# Reshaping a helical minibinder against a GIY-YIG domain protein

A phenylalanine on one of the target's strands offered its aromatic ring to the binder, amid valines, a leucine and a rim of polar side chains. The target was a GIY-YIG domain-containing protein from an Omnitrophica bacterium, and the binder a 68-residue miniprotein that met it with two helices.

Target sequence: MASLNMQGPYVLVPDKIDEVVPAKTPGNYAIGYVADSDFIVRYVGRASTDLNRELKGMVYRLSDCLFFKFSMAKSSKEAFKKECINYHDFGGNTQLKNTGHPVRRNGEEDWKCPCCDV

Starting binder: SLAILKELFKDLIKALKKFIKEKRKLKRELKKTGSKSIKEFLKVVEKIISGVIRQIEIIYKDIKKAKQ

A model of the two together, with the target as the first chain:
Amino acid sequence: MASLNMQGPYVLVPDKIDEVVPAKTPGNYAIGYVADSDFIVRYVGRASTDLNRELKGMVYRLSDCLFFKFSMAKSSKEAFKKECINYHDFGGNTQLKNTGHPVRRNGEEDWKCPCCDV
Amino acid sequence: SLAILKELFKDLIKALKKFIKEKRKLKRELKKTGSKSIKEFLKVVEKIISGVIRQIEIIYKDIKKAKQ
Repeated sequence: MASLNMQGPYVLVPDKIDEVVPAKTPGNYAIGYVADSDFIVRYVGRASTDLNRELKGMVYRLSDCLFFKFSMAKSSKEAFKKECINYHDFGGNTQLKNTGHPVRRNGEEDWKCPCCDV
Repeated sequence: SLAILKELFKDLIKALKKFIKEKRKLKRELKKTGSKSIKEFLKVVEKIISGVIRQIEIIYKDIKKAKQ
């Protein structure tokens, strides 16, 4: 059974995000819905610098996925690694709404996924 | 757990009220301006309201099961 090791679920709205999610910290999130008392993961992501801001940008993006879980990361590199693990653990783009593998941005070109050669 | 479900239900009801207020505000602004961007955002808010209602129904059923 795959595990996110995250806090939540919470309703994905700005007020709740401000209540529970720290700003100005890297971290990870998952977005999904609740069925039969279980949180069903539909999208995974990371924040390189500000998890609170990143989650607020996801509000309104996935109209059928109204809940989120999150965790703080020690660094943006650790958040990338965890996003990769979550992406693969929950089935990648064949099961998730994610369109592809977690991307590397400027300055991140040498970061390696712990689960695959991408 | 039942406690988590009750908190989610309460937060969904609160969210629904806020989205309904936003919908009303957008309808008024659309009537004043005819803005295409407001019209498109209103469609997004309407989809979200529908989703919130569906999740309220699901969570309510789960709460009832957990009390049995």

Every structure and outcome here reflects how a computer model saw the interface, and none was measured in a laboratory. Each mutant was compared with the parent sequence, meaning the best design up to that point. All changes were made in the binder.

## Q55L

Q55, on the binder's second helix, hydrogen-bonded to the backbone of target V34 and rested against target L66 and F67. With leucine there, the design was predicted to bind far worse, and no reliable pose emerged. Leucine has no amide to offer a backbone, so the missing hydrogen bond was the likely cause.

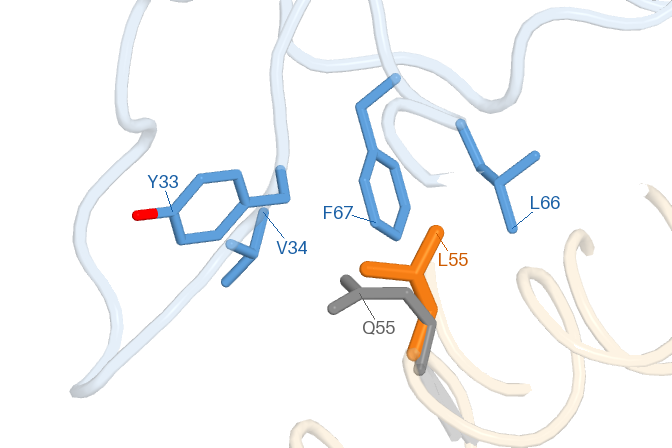
Q55L overlaid on the parent pose near target Y33, V34, L66 and F67, with the old side chain gray, the new one orange and target residues blue. Dashes in these pictures mark polar contacts in a single prediction; the text counts only contacts that most of the models share.

## V52L

Binder V52 lay against target L66. Lengthening it to leucine was expected to reduce affinity. L52 still met L66, but binder Q55 lost its backbone hydrogen bond, suggesting that the extra bulk nudged the helix out of place.

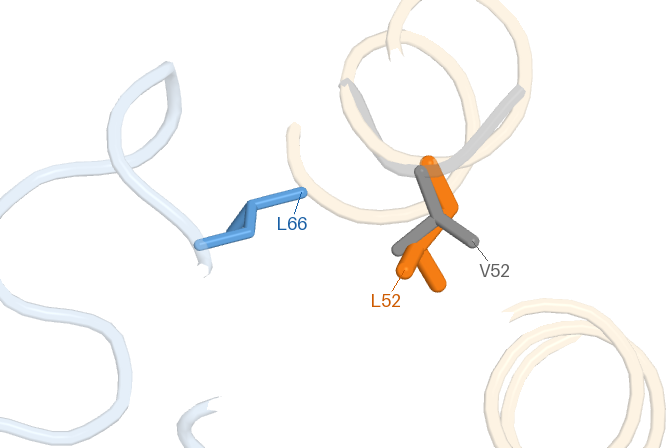
V52L beside target L66.

## D62K

Late in the second helix, D62 hydrogen-bonded to the backbone of target D36 and S37, despite sitting close to the like charge of D36. Reversing its charge was predicted to destabilize the complex. K62 formed a salt bridge with target D38, touched V34 and bonded to the backbone of A35 and D36. These plausible contacts did not explain the decline.

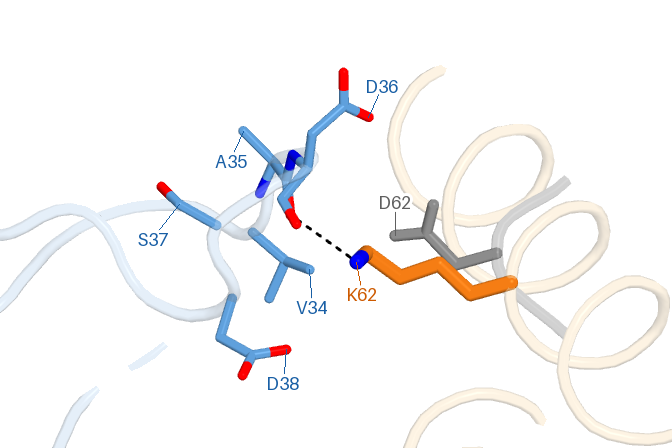
D62K among target V34, A35, D36, S37 and D38.

## L12G/A15K

On the first helix, L12 nestled against target V11 and F67, while A15 only grazed target V11 and V13. The modelled interface deteriorated sharply, leaving no trustworthy pose. Glycine removed a hydrophobic side chain and lysine put a long, charged one beside valines, so either could have been responsible.

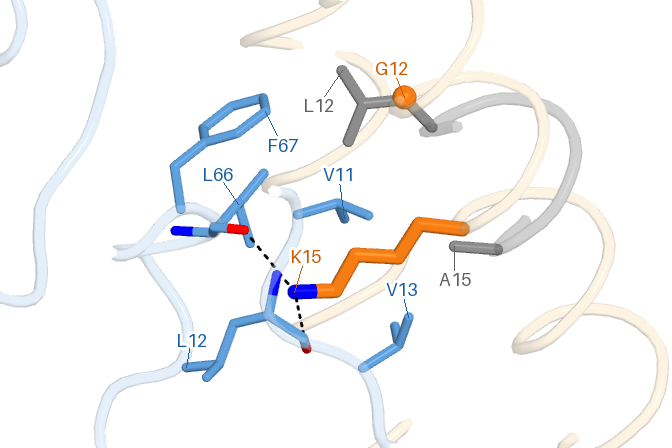
L12G/A15K near target V11, L12, V13, L66 and F67.

## L8F/D62E

Binder L8 contacted target P9, Y10 and F67, and D62 held the backbone of the target's D36–S37 loop. Enlarging both was expected to reduce affinity greatly. F8 traded Y10 for V11, E62 bonded to D36 but no longer S37, and binder Q55 lost its hydrogen bond. Added bulk may have shifted the binder, though neither change was tested alone.

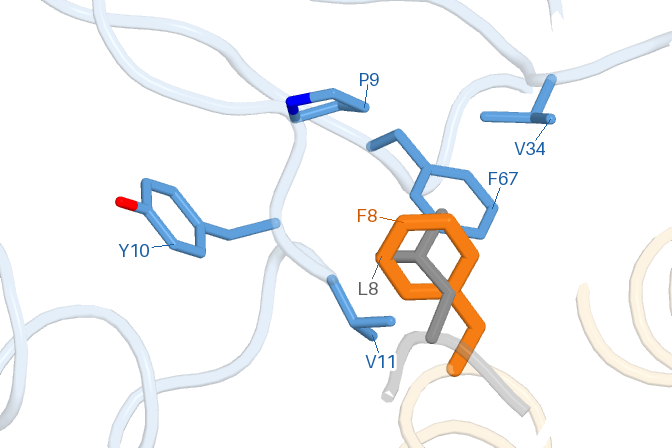
L8F with target P9, Y10, V11, V34 and F67.

## L12Q/I58T

This mutant put polar residues in place of L12, the partner of target V11 and F67, and I58, which brushed target V34 and A35. Predicted binding was much worse, and the binder could not be placed with confidence. An amide in a nonpolar patch seemed the likelier problem, but I58T could not be cleared.

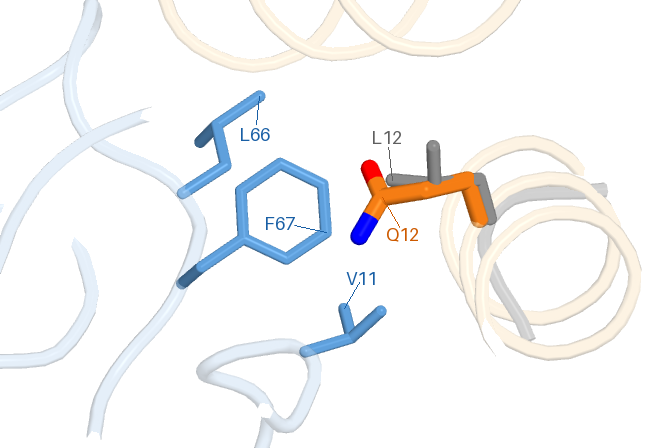
L12Q overlaid on the parent pose near target V11, L66 and F67.

## I4V

I4, near the start of the first helix, had no consistent contact with the target. Trimming it left predicted affinity essentially unchanged. Valine made no lasting contact either, which probably explained the indifference, and the parent sequence was retained.

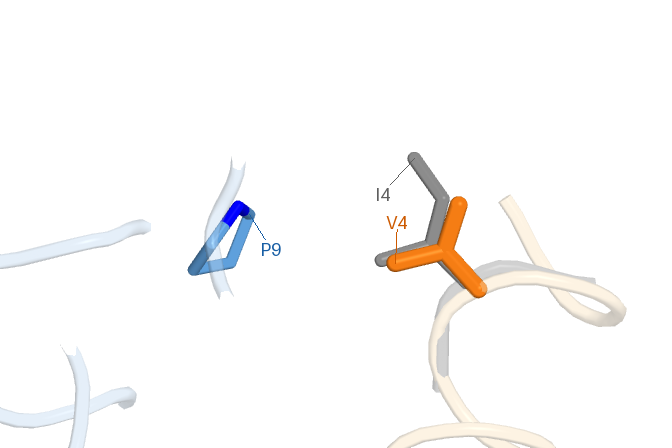
I4V and target P9.

## G51N

G51, on the second helix, made only glancing contact with target S63 and L66. Asparagine there was predicted to stabilize the complex. N51 hydrogen-bonded to the backbone of S63 and leaned on target D64, apparently reaching a polar loop that glycine, with no side chain, could hardly engage. This mutant became the parent sequence.

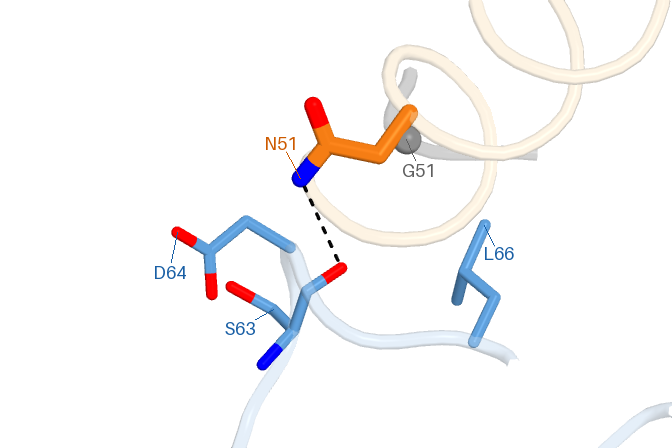
G51N beside target S63, D64 and L66.

## D11N/Q55M

Binder D11 touched target V11 and formed a salt bridge with target K16, while Q55 bonded to the V34 backbone. Replacing both was predicted to destabilize the complex severely. No dependable pose remained. Asparagine lacks the charge and methionine the amide, so both polar links were probably forfeited.

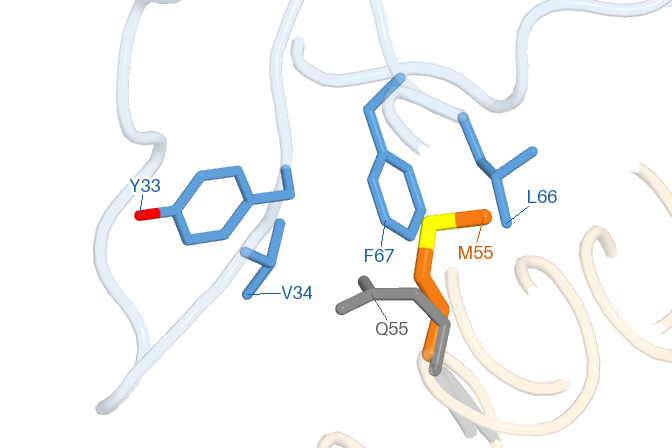
Q55M overlaid on the parent pose near target Y33, V34, L66 and F67.

## D11N/N51L

Here the change at D11, the partner of target K16, was paired with one at N51, which held the target S63 backbone and touched D64. A large loss of affinity was expected, and the pose was uncertain. Leucine could not supply asparagine's hydrogen bond, but its effect could not be separated from that of neutralizing D11.

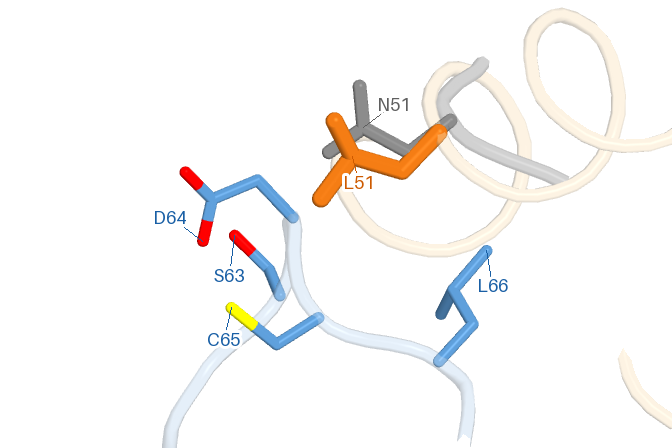
N51L overlaid on the parent pose near target S63, D64, C65 and L66.

## K47A/I48T

On the second helix, K47 touched target S63, and I48 touched target Y60 and S63. With both shortened, the modelled interface held about level, and the parent sequence stayed. A47 only skimmed S63 and T48 kept just Y60, but binder V45 now reached Y60 too, perhaps making up the difference.

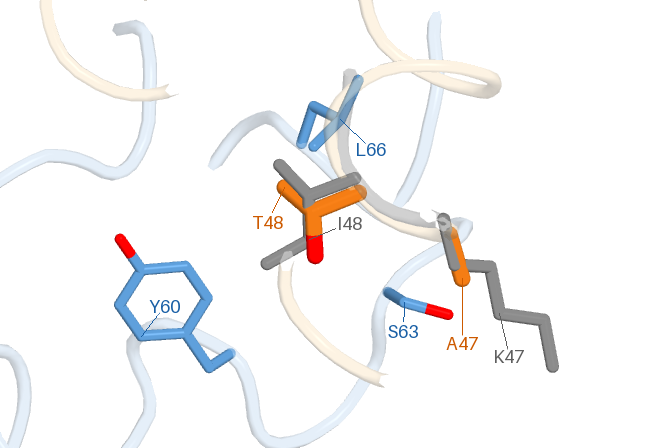
K47A/I48T near target Y60, S63 and L66.

## D11Y/F19W

Large aromatics replaced D11, which met target V11 and K16, and F19, which lay against target V13 and Y60. The mutant was predicted to bind far worse and had no credible pose. Loss of the salt bridge, crowding by either ring, or both could have accounted for it.

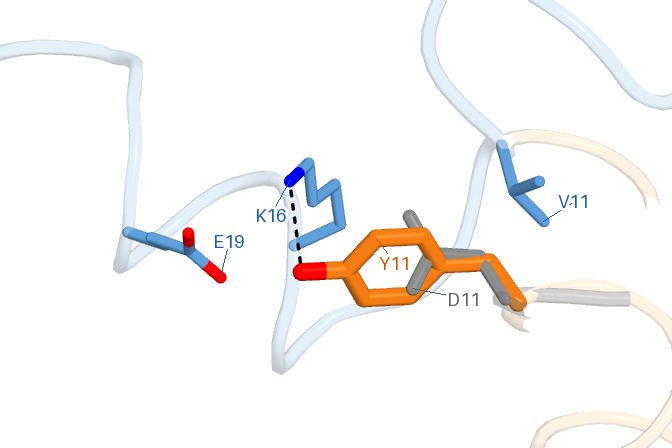
D11Y near target V11, K16 and E19.

## Q55I/D62V

In the parent sequence, Q55 bonded to the backbone of target V34, and D62, lying against target D36, to that of S37. Exchanging both for branched hydrophobic residues made the modelled interface deteriorate badly, with no clear placement of the binder. Neither new side chain can form hydrogen bonds, and the result echoed the earlier replacements of Q55.

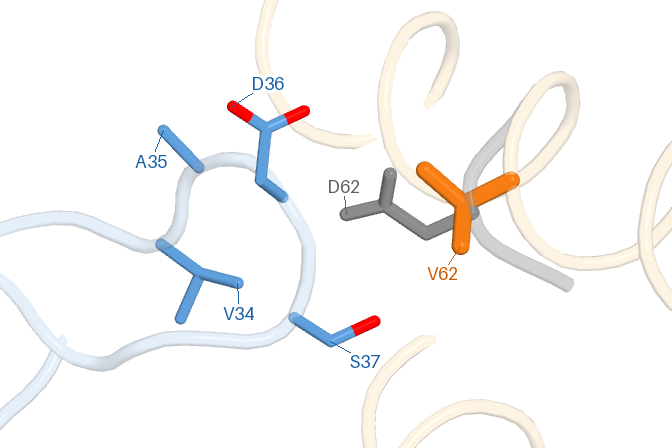
D62V overlaid on the parent pose near target V34, A35, D36 and S37.

## L12I/I48L

Two residues became their isomers: L12, against target V11 and F67, and I48, against target Y60 and S63. The pair was expected to reduce affinity. I12 kept F67 but lost V11, L48 added target L66, and binder I59 moved from target V34 to F67. Side-chain shape evidently mattered, though the responsible position was unresolved.

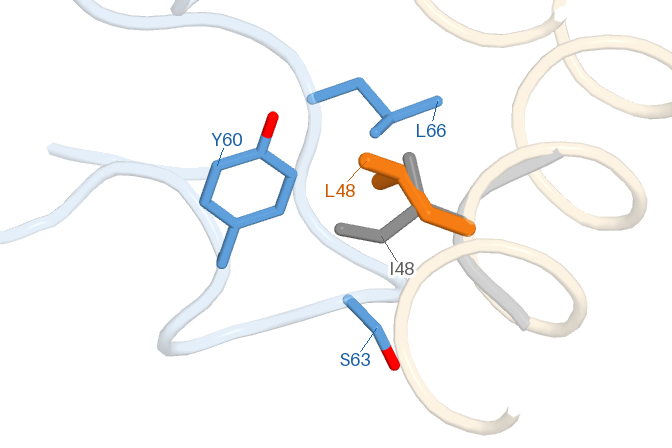
I48L with target Y60, S63 and L66.

## K47E/I58V

K47 rested on target S63, and I58 lightly touched target V34 and A35. The double mutant was predicted to bind better and became the parent sequence. E47 hydrogen-bonded to S63, while V58 only grazed V34. A carboxylate pairs well with serine and offered a plausible reason, but neither change was isolated.

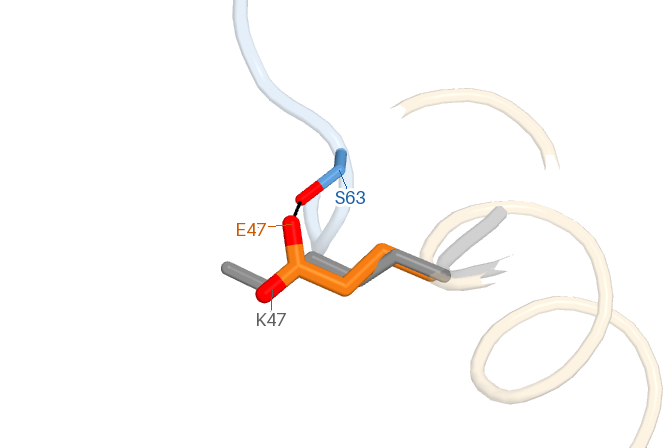
K47E beside target S63.

## L12Y

Tyrosine alone replaced L12, which sat against target V11 and F67. The modelled interface deteriorated greatly and yielded no convincing pose. The ring and its hydroxyl were probably too large and polar for the space. Together with the glycine, glutamine and isoleucine mutants, this pointed to a close fit for leucine.

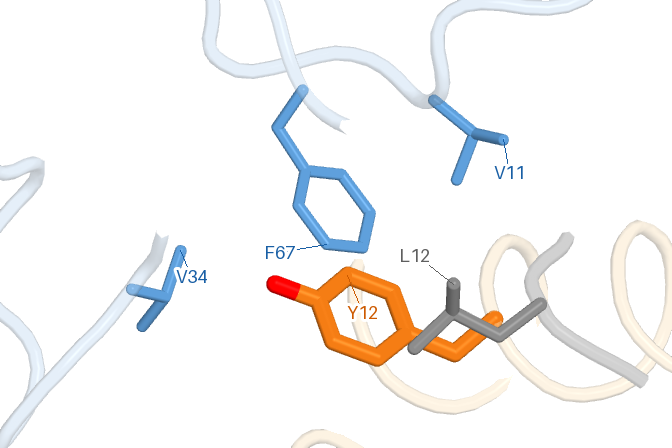
L12Y near target V11, V34 and F67.

## The resulting design

The best design carried K47E/G51N/I58V. It had a confidently modelled interface and was predicted to bind far better than the starting binder.

Final binder: SLAILKELFKDLIKALKKFIKEKRKLKRELKKTGSKSIKEFLKVVEEIISNVIRQIEVIYKDIKKAKQ

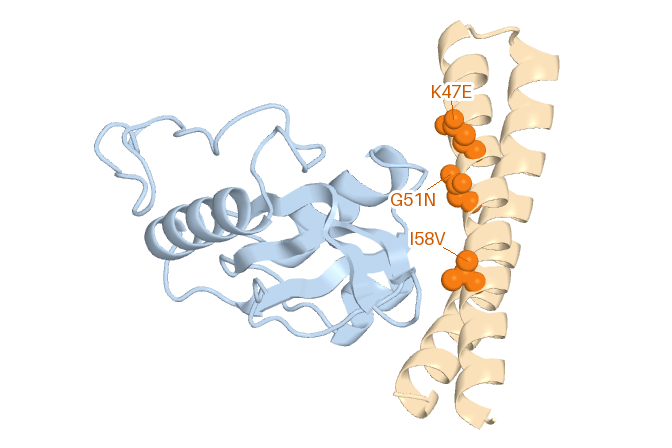
The final complex, with the target pale blue, the binder pale orange and side chains that differ from the start as orange spheres.

## What this target wants from a binder

The predictions favored a snug hydrophobic center, with binder L8 and L12 around target F67 and V52 against target L66. Binder F19, F41 and I48 covered target Y60, although position 48 tolerated threonine alongside K47A.

Around that center, they favored well-placed polar groups. The clearest cases were glutamine at binder position 55 and asparagine at 51, bonding to the backbone of target V34 and S63. Aspartate at 62 suited the target's D36–S37 loop despite the nearby negative charge. Support for aspartate at 11, facing target K16, and glutamate at 47, facing target S63, came only from paired changes.

The predictions argued against enlarging the central side chains, replacing L12, or trading backbone hydrogen bonds for hydrophobic bulk. The gains came with new polar contacts at the target's S63 loop while the center stayed intact.